# An antibody Fv against a DprA winged helix domain

A protein surface that mixes oily side chains, charges and exposed backbone poses a chemical problem: a binder must cover the first while replacing the water that solvates the others. The target here was such a case, the DprA winged helix domain-containing protein of Neorhizobium sp. S3-V5DH.

Target sequence: MVWTMDRHEDTMTALVNLLRELGTETIDMFDIGVPLVDRGFTQNEIVDAIMMLEHRRFVELIPGNRLRVLKLL

Starting Fv: VH: QVQLVQSGAEVKKPGASVKVSCKASGYTYIYYAINWVRQAPGQGLEWMGWIILHSGTTNYAQKVQGRVTMTADTSTSTAYMDLRSLRSDDTAVYYCARTPLLDVLAFISPMDVWGQGTTVTVSS VL: DIVMTQTPLSLSVTPGQPASISCKSSQSLVHKSGRNRLYWYLQKPGQPPQLLIYEASYRASGVPDRFSGSGSGTDFTLKISRVEAEDVGIYYCMQDMGDPITFGQGTKVEIK

Structure prediction before any mutation:
Amino acid sequence: MVWTMDRHEDTMTALVNLLRELGTETIDMFDIGVPLVDRGFTQNEIVDAIMMLEHRRFVELIPGNRLRVLKLL
Amino acid sequence: QVQLVQSGAEVKKPGASVKVSCKASGYTYIYYAINWVRQAPGQGLEWMGWIILHSGTTNYAQKVQGRVTMTADTSTSTAYMDLRSLRSDDTAVYYCARTPLLDVLAFISPMDVWGQGTTVTVSS
Amino acid sequence: DIVMTQTPLSLSVTPGQPASISCKSSQSLVHKSGRNRLYWYLQKPGQPPQLLIYEASYRASGVPDRFSGSGSGTDFTLKISRVEAEDVGIYYCMQDMGDPITFGQGTKVEIK
């Protein structure tokens, strides 16, 4: 199957919705990864989405495999 | 194979600066932080801080805040630790150690790979 | 800072005998996910530290099953069921729950 831009958009939508549902400023990566992998997203897809949010300064990576939400999603 | 290779031993006088390098190979550099940990002779381990290599974001231990700068060169996969205004109690072995940043499937194993260490001696 | 206290600071063990090392933290290391942010490292003579146990109880890749970690919250234990000559070195506990990252003082294990 050819990998399409729709797959990346689906991953981003799922990630943003999950971050909103979690609702906390500081989130453990495990609390992101397990639900999204259970929905069929790969680690690389999830990492790419997180890095896009980090690049755009919506989140920042912090020690202990956690992220901090910087902007309302 | 994942490796961290550090620069060689340094002898410095009080008041000088030292810059230690840590070259990473065998993995994607952008998904790791590099920690710096030092060990004075006969003493335990002291964390100095870390740098996220792709962004340059740093977090320094308060005890060395203001005297340390951590940088990275992503083109060479090399992290640097610059310690200024050296004192005799900065004499130590300085280690770099990686921490994975984005392991969304497993809990993190911090400092799972260490460099060989760089001995810095500060003496008059 | 989270203070990590190891006991004993030194052990002299007959080959083949068990060893037990305690690590106590000044604050709980239980993350809201239920996981303990407690790690054990071994520094063999002349070598850098190496990861031995992560998250209190899981052995790192390649670590023999004679090493086991246990505990939760503030009280943690590393056990070596039968000490071998290659187990000589300094054992450190470490936490990454708080900022800064801190290590215990180290426990030196020797063969007598």
């Amino acid at each position: 199957m050819v990998w399409t831009m729709d797959r990346h958009e689906d991953t981003m939508t799922a990630l943003v919705n999950l971050l909103r549902e979690l609702g906390t400023e500081t989130i453990d990566m495990f609390d992101i990864g397990v639900p999204l992998v259970d929905r069929g997203f790969t680690q690389n897809e999830i990492v790419d989405a997180i890095m896009m949010l980090e690049h755009r300064r919506f989140v920042e990576l912090i020690p202990g495999n956690r992220l901090r939400v910087l902007k309302l999603l | 194979q994942v490796q961290l290779v550090q620069s060689g031993a340094e002898v410095k006088k009080p008041g000088a600066s030292v810059k230690v390098s840590c070259k990473a190979s065998g993995y994607t550099y952008i998904y790791y932080a590099i920690n710096w940990v030092r060990q004075a002779p006969g003493q335990g381990l002291e964390w100095m801080g870390w740098i996220i290599l792709h962004s340059g974001t740093t977090n320094y231990a308060q005890k060395v805040q203001g005297r340390v700068t951590m940088t990275a060169d992503t083109s060479t996969s090399t992290a640097y630790m610059d310690l200024r205004s050296l004192r005799s109690d900065d004499t130590a072995v300085y280690y770099c150690a990686r921490t994975p940043l984005l392991d969304v499937l497993a809990f993190i194993s911090p400092m799972d790979v260490w460099g060989q260490g760089t001995t810095v001696t500060v003496s008059s | 800072d989270i203070v990590m206290t190891q006991t004993p600071l030194s052990l002299s063990v007959t080959p083949g005998q068990p060893a037990s090392i305690s690590c106590k933290s000044s604050q709980s290391l239980v993350h809201k996910s239920g996981r303990n942010r407690l790690y054990w490292y071994l520094q063999k003579p002349g070598q850098p530290p190496q990861l031995l146990i992560y998250e209190a109880s899981y052995r790192a890749s390649g670590v023999p099953d004679r090493f086991s970690g246990s505990g939760s919250g503030t009280d943690f234990t590393l056990k070596i069921s039968r000490v071998e000559a290659e187990d000589v070195g300094i054992y450190y506990c470490m936490q990454d729950m708080g900022d800064p990252i801190t290590f215990g003082q180290g426990t030196k294990v020797e063969i007598k």

All structures and effects on binding were computed, and none was measured. Each round tested a set of swaps on the working design, the best so far. Numbering is sequential along each chain; binder residues are marked VH or VL, and unmarked residues belong to the target.

## CDR-H3 and the helical face

The VH Leu101→Thr/Val104→Leu/Ala106→Ser/VL Gly98→His variant gained greatly in predicted affinity and became the working design. The starting Fv had no reliable placement on the target. Now, in CDR-H3, VH Thr101 lay against Ile62, VH Leu104 reached helical Gly33, Gln43 and Ile46, and VH Ser106 made a backbone hydrogen bond to Asn65. VL His98, in CDR-L3, made no lasting contact. The longer leucine may have filled space beside Gly33, although no swap was tested alone.

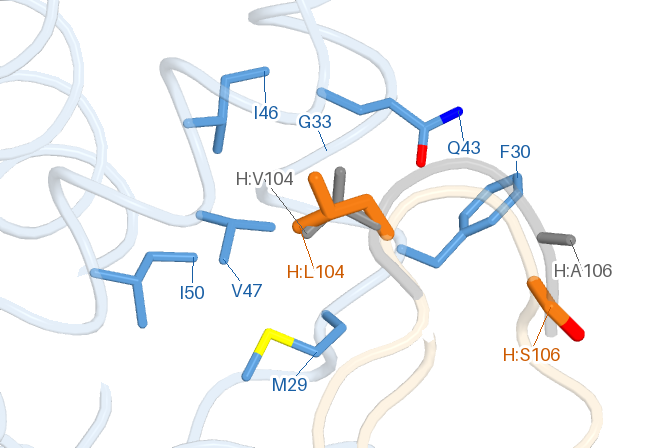
VH Val104→Leu/Ala106→Ser near Phe30, Gly33, Gln43 and Ile46, with old side chains gray, new ones orange and target residues blue. Dashes in these pictures mark polar contacts in a single prediction; the discussion ignores those that don't recur across predictions.

## The light chain, Asp28 and Arg66

Upon VH Tyr29→Lys/VL Arg35→Asn, the complex was predicted to form less readily. VH position 29, in CDR-H1, held no steady contact in either form. VL Arg35, in CDR-L1, had formed salt bridges with Asp28 and Asp31, whereas asparagine offered only a hydrogen bond to Asp28. Removing a positive charge from this acidic pair was the likely cost.

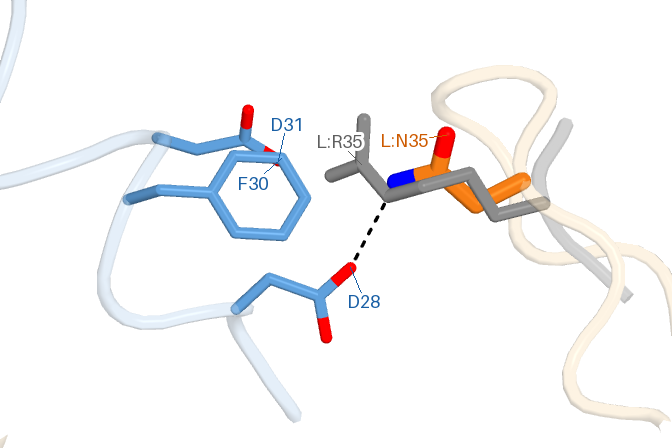
VL Arg35→Asn beside Asp28 and Asp31.

VH Tyr29→Trp/VL Asp96→Leu appeared highly detrimental to predicted binding. The tryptophan also stayed clear of the target. In CDR-L3, VL Asp96 had made a backbone hydrogen bond to Arg66, while leucine rested on Gly64 instead. An acid presumably suited the neighbourhood of Arg66 better than a hydrocarbon did.

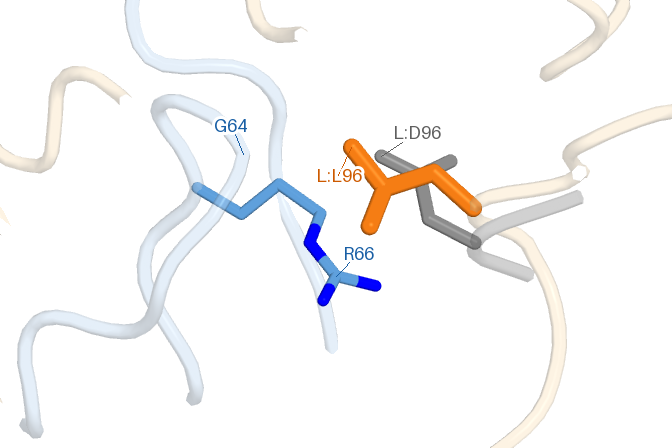
VL Asp96→Leu near Gly64 and Arg66.

## CDR-H3 and CDR-L1 together

VH Leu102→Pro/Phe107→Gln/VL Ser33→Gly/Arg37→Tyr pushed modelled binding sharply downward, leaving no dependable pose. VH Leu102 had nestled among Met29, Val47 and Leu61, and VH Phe107 had covered Phe30. VL Ser33 had only grazed Asp28 and Asp31, but VL Arg37 had paired with Asp28 and hydrogen-bonded to the Gly64 backbone, while lying against the like-charged Arg66. Proline was probably a poor substitute in the nonpolar pocket, though the blame could not be divided among four swaps.

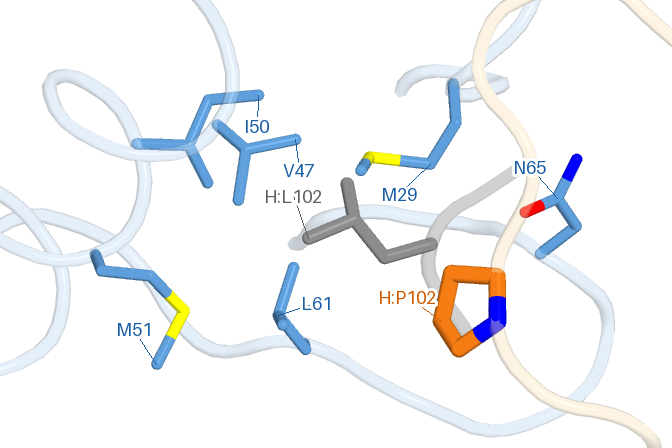
VH Leu102→Pro among Met29, Val47 and Leu61.

With VH Pro100→Gly/VL Arg37→Tyr, predicted binding suffered badly. VH Pro100 had rested on Asn65 and made backbone-to-backbone hydrogen bonds with Gly64 and Asn65; glycine kept only the bond to Asn65. The tyrosine hydrogen-bonded to Asp28 and leaned on Arg66, which gained a salt bridge from VL Asp96. Flexible glycine may have slackened CDR-H3, since VH Ser109 also left Gly64.

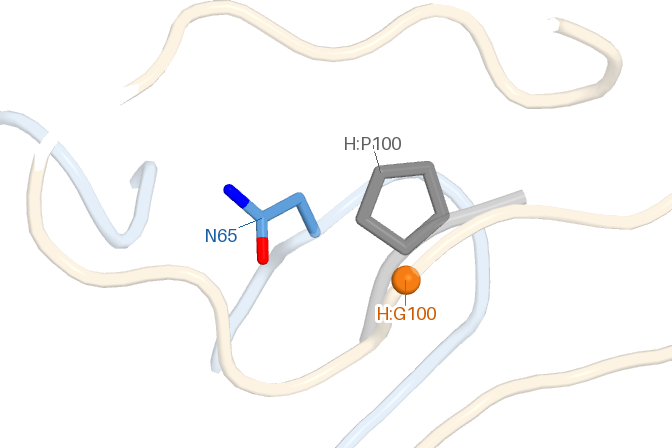
VH Pro100→Gly beside Asn65.

Once VH Phe107→Tyr/VL Arg37→Thr was introduced, the binder was expected to hold the target far more loosely. Tyrosine still covered Phe30, but threonine kept none of the arginine's contacts with Asp28, Gly64 and Arg66. VL position 37 seemingly needed a side chain long enough to reach them.

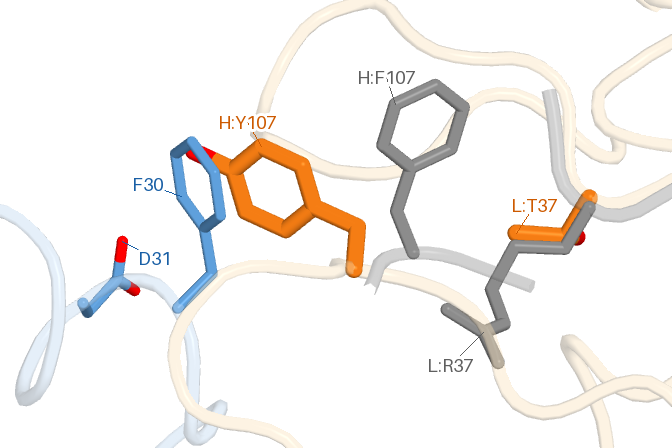
VL Arg37→Thr/VH Phe107→Tyr near Phe30 and Asp31, with the old binder laid onto the new pose.

The VH Pro100→Leu/VL Met97→Arg variant lost predicted affinity. Leucine preserved both backbone bonds but no longer lay against Asn65, and VH Thr99 slipped off Pro63. VL Met97, in CDR-L3, had merely brushed Arg66, and arginine found no partner. Proline's fit may therefore have mattered beyond its hydrogen bonds, although the added charge near Arg66 could also have hurt.

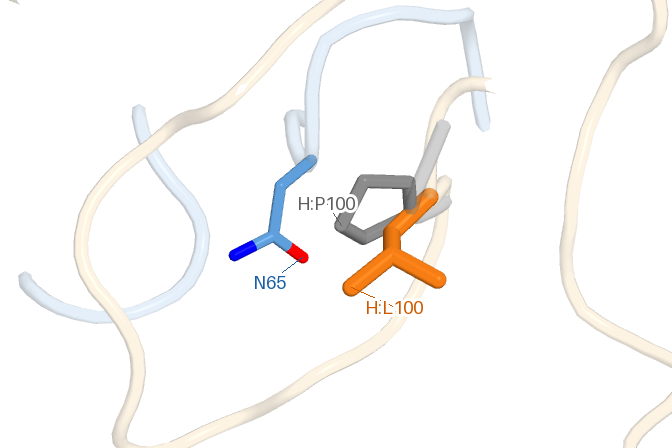
VH Pro100→Leu beside Asn65.

## The heavy chain's nonpolar contacts

Upon VH Trp50→Pro/Leu104→Ala, the modelled complex formed far less readily and lacked a trustworthy pose. VH Trp50, in CDR-H2, had lain against Pro63, and VH Leu104 against Gly33, Gln43 and Ile46. Both swaps stripped away nonpolar bulk, and either could have unseated the binder.

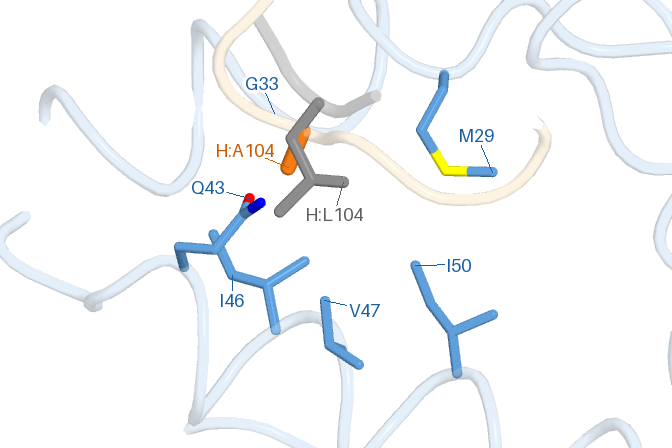
VH Leu104→Ala facing Gly33, Gln43 and Ile46.

VH Asp103→Gln/Phe107→Gln appeared detrimental to computed binding. VH Gln103 retained the backbone hydrogen bond to Asn65 and added packing there, but VH Gln107 scarcely reached Phe30. New contacts elsewhere, including a hydrogen bond from VL Ser33 to Asp28, did not compensate. A polar amide probably made a poor cover for the aromatic ring.

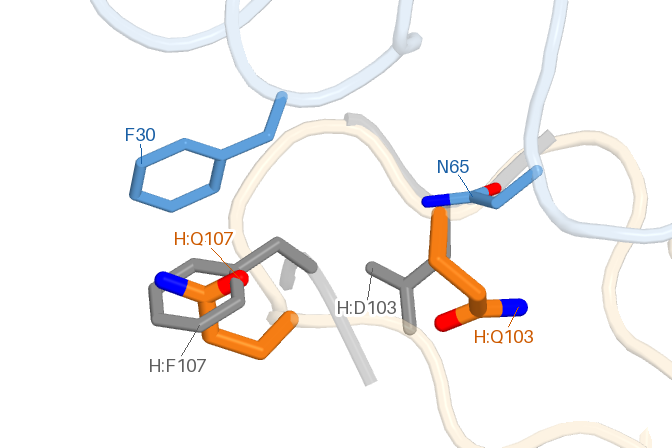
VH Asp103→Gln/Phe107→Gln near Asn65 and Phe30.

VH Trp50→Tyr/Leu105→Trp moved predicted binding downward. Tyrosine maintained the contact with Pro63. VH Leu105 had spanned Val34, Val37 and Gln43, whereas tryptophan kept Val37, hydrogen-bonded to Gln43 and gave up Val34. The flat indole may have fitted the two valines less well than a branched aliphatic chain.

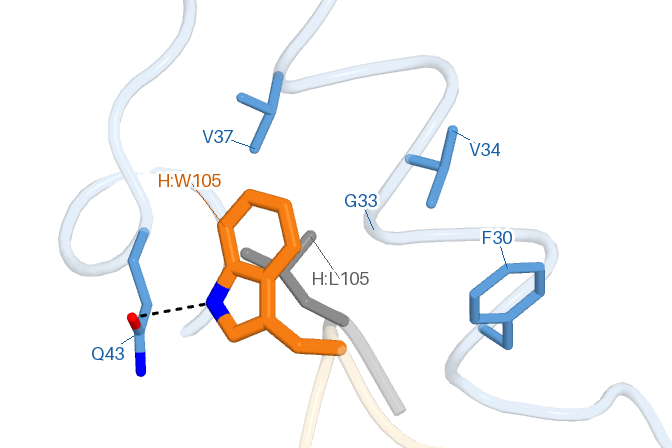
VH Leu105→Trp near Val34, Val37 and Gln43.

## Around Phe30 and Asn65

With VH Tyr31→Arg/Ser106→Thr, modelled binding suffered heavily. VH Tyr31, in CDR-H1, had touched Met51, and arginine made no stable contact. Threonine kept the backbone bond to Asn65, yet VH Leu105 lost Val37 and VH His54 lost Leu61. Either the missing ring or crowding by the added methyl could have been responsible.

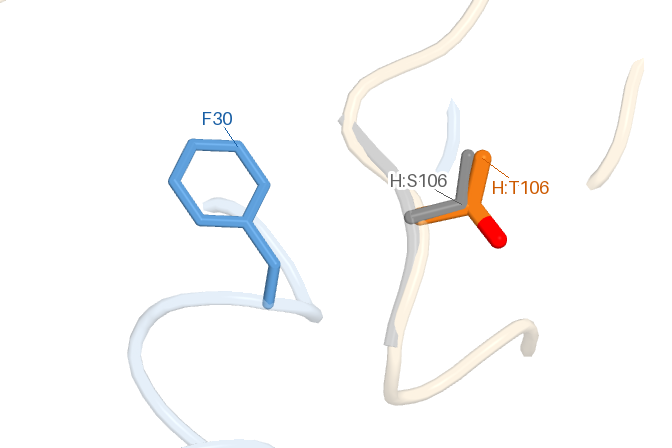
VH Ser106→Thr beside Phe30.

Once VH Thr99→Trp/Ser106→Pro was made, the binder was predicted to grip the target much more weakly. VH Thr99 had sat against Pro63, but tryptophan only skimmed Pro63 and Gly64. Proline, which has no backbone NH, lost the bond to Asn65 and met Phe30, from which VH Phe107 withdrew. The swaps plausibly distorted CDR-H3.

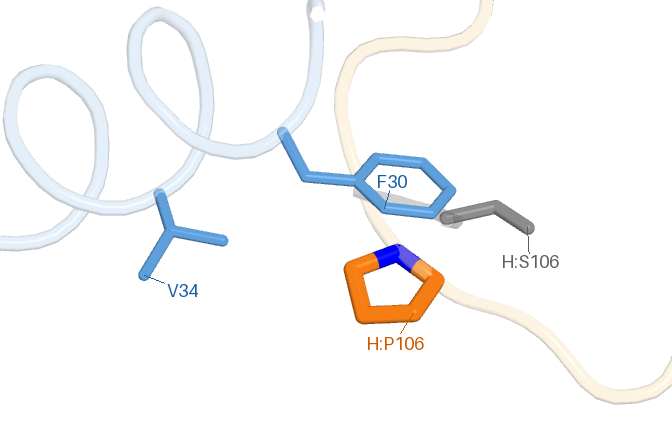
VH Ser106→Pro near Phe30 and Val34.

The VH Leu104→Met/Ser106→Glu variant lost a great deal of predicted affinity and could not be placed with confidence. Methionine replaced the branched side chain at Gly33, Gln43 and Ile46, while glutamate brought length and charge to a position that had bonded to Asn65 through the backbone. Threonine, proline and glutamate had now each accompanied a large loss at VH position 106, suggesting little room there, though each came with another swap.

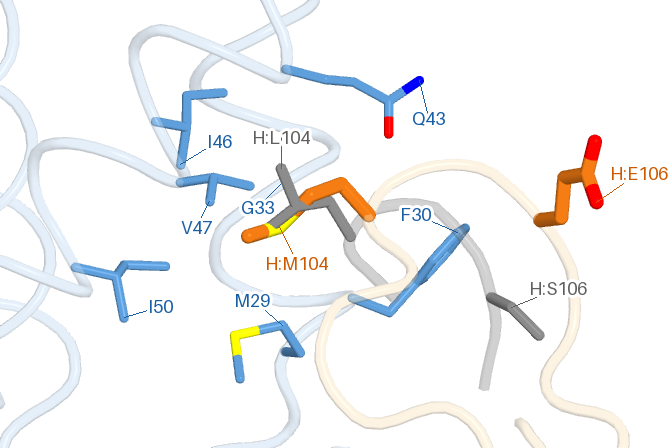
VH Leu104→Met/Ser106→Glu near Phe30, Gly33, Gln43 and Ile46.

Upon VH Pro100→Ile/Asp103→Ile, the complex was expected to form much less readily. VH Ile103 kept its backbone bond to Asn65, but VH Ile100 lost both of the proline's hydrogen bonds and hardly touched that residue. Branching close to the backbone may have disrupted the pairing that leucine had preserved.

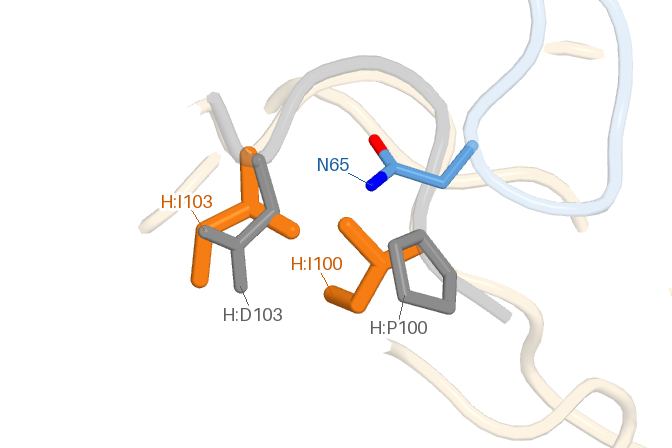
VH Pro100→Ile/Asp103→Ile beside Asn65.

VH Phe107→Pro/VL Arg37→Tyr appeared beneficial to predicted binding, and both swaps were carried forward. Proline kept a nonpolar contact with Phe30. The tyrosine gave up arginine's salt bridge and its bond to Gly64, but hydrogen-bonded to Asp28 and lay against both Asp28 and Arg66. Arg66 in turn gained a hydrogen bond from VL Tyr39 and a salt bridge from VL Asp96, perhaps because a competing positive charge had gone. The same tyrosine had featured in two large losses, both of which altered VH Pro100 or Leu102, so its value may have depended on those residues, or the gain may have come from VH Pro107.

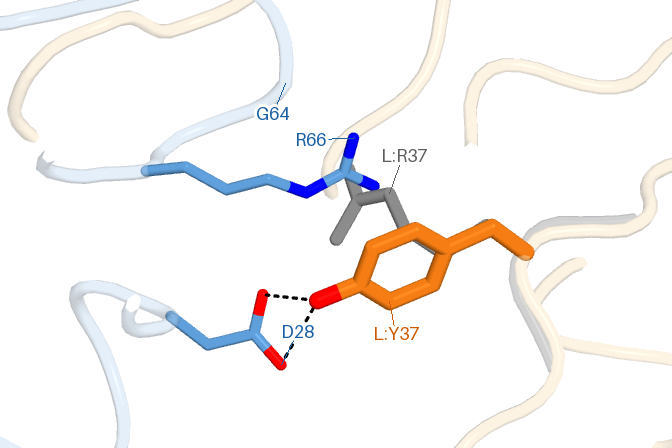
VL Arg37→Tyr among Asp28, Gly64 and Arg66.

## What the target asks of a binder

The best design overall combined VH Leu101→Thr/Val104→Leu/Ala106→Ser/Phe107→Pro with VL Arg37→Tyr/Gly98→His. It had a confidently modelled interface and far stronger predicted binding than the starting Fv.

Final Fv: VH: QVQLVQSGAEVKKPGASVKVSCKASGYTYIYYAINWVRQAPGQGLEWMGWIILHSGTTNYAQKVQGRVTMTADTSTSTAYMDLRSLRSDDTAVYYCARTPTLDLLSPISPMDVWGQGTTVTVSS VL: DIVMTQTPLSLSVTPGQPASISCKSSQSLVHKSGRNYLYWYLQKPGQPPQLLIYEASYRASGVPDRFSGSGSGTDFTLKISRVEAEDVGIYYCMQDMHDPITFGQGTKVEIK

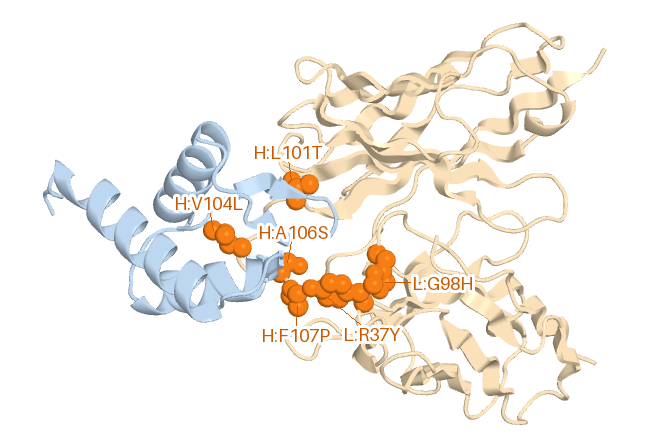
The final complex, with the target pale blue, the binder pale orange and side chains that differ from the start as orange spheres.

Because swaps always came in groups, preferences at single positions remained inferences. The predictions favored leucines at VH 102, 104 and 105 against the largely nonpolar face of Met29, Val34, Val37, Ile46, Val47 and Leu61, with a nonpolar ring at VH 107 over Phe30. At the target loop, they favored VH Trp50 and Thr99 against Pro63, rigid VH Pro100 pairing with the backbone of Gly64 and Asn65, and a small serine at VH 106. In the light chain, they favored positive VL Arg35 for Asp28 and Asp31, negative VL Asp96 for Arg66, and a long hydrogen-bonding residue at VL 37, best as tyrosine alongside VH Pro107.

They disfavored shrinking or reshaping the leucines, replacing VH Pro100, enlarging VH 99 or 106, putting glutamine over Phe30, shortening VL 37, and removing the charges at VL 35 and 96.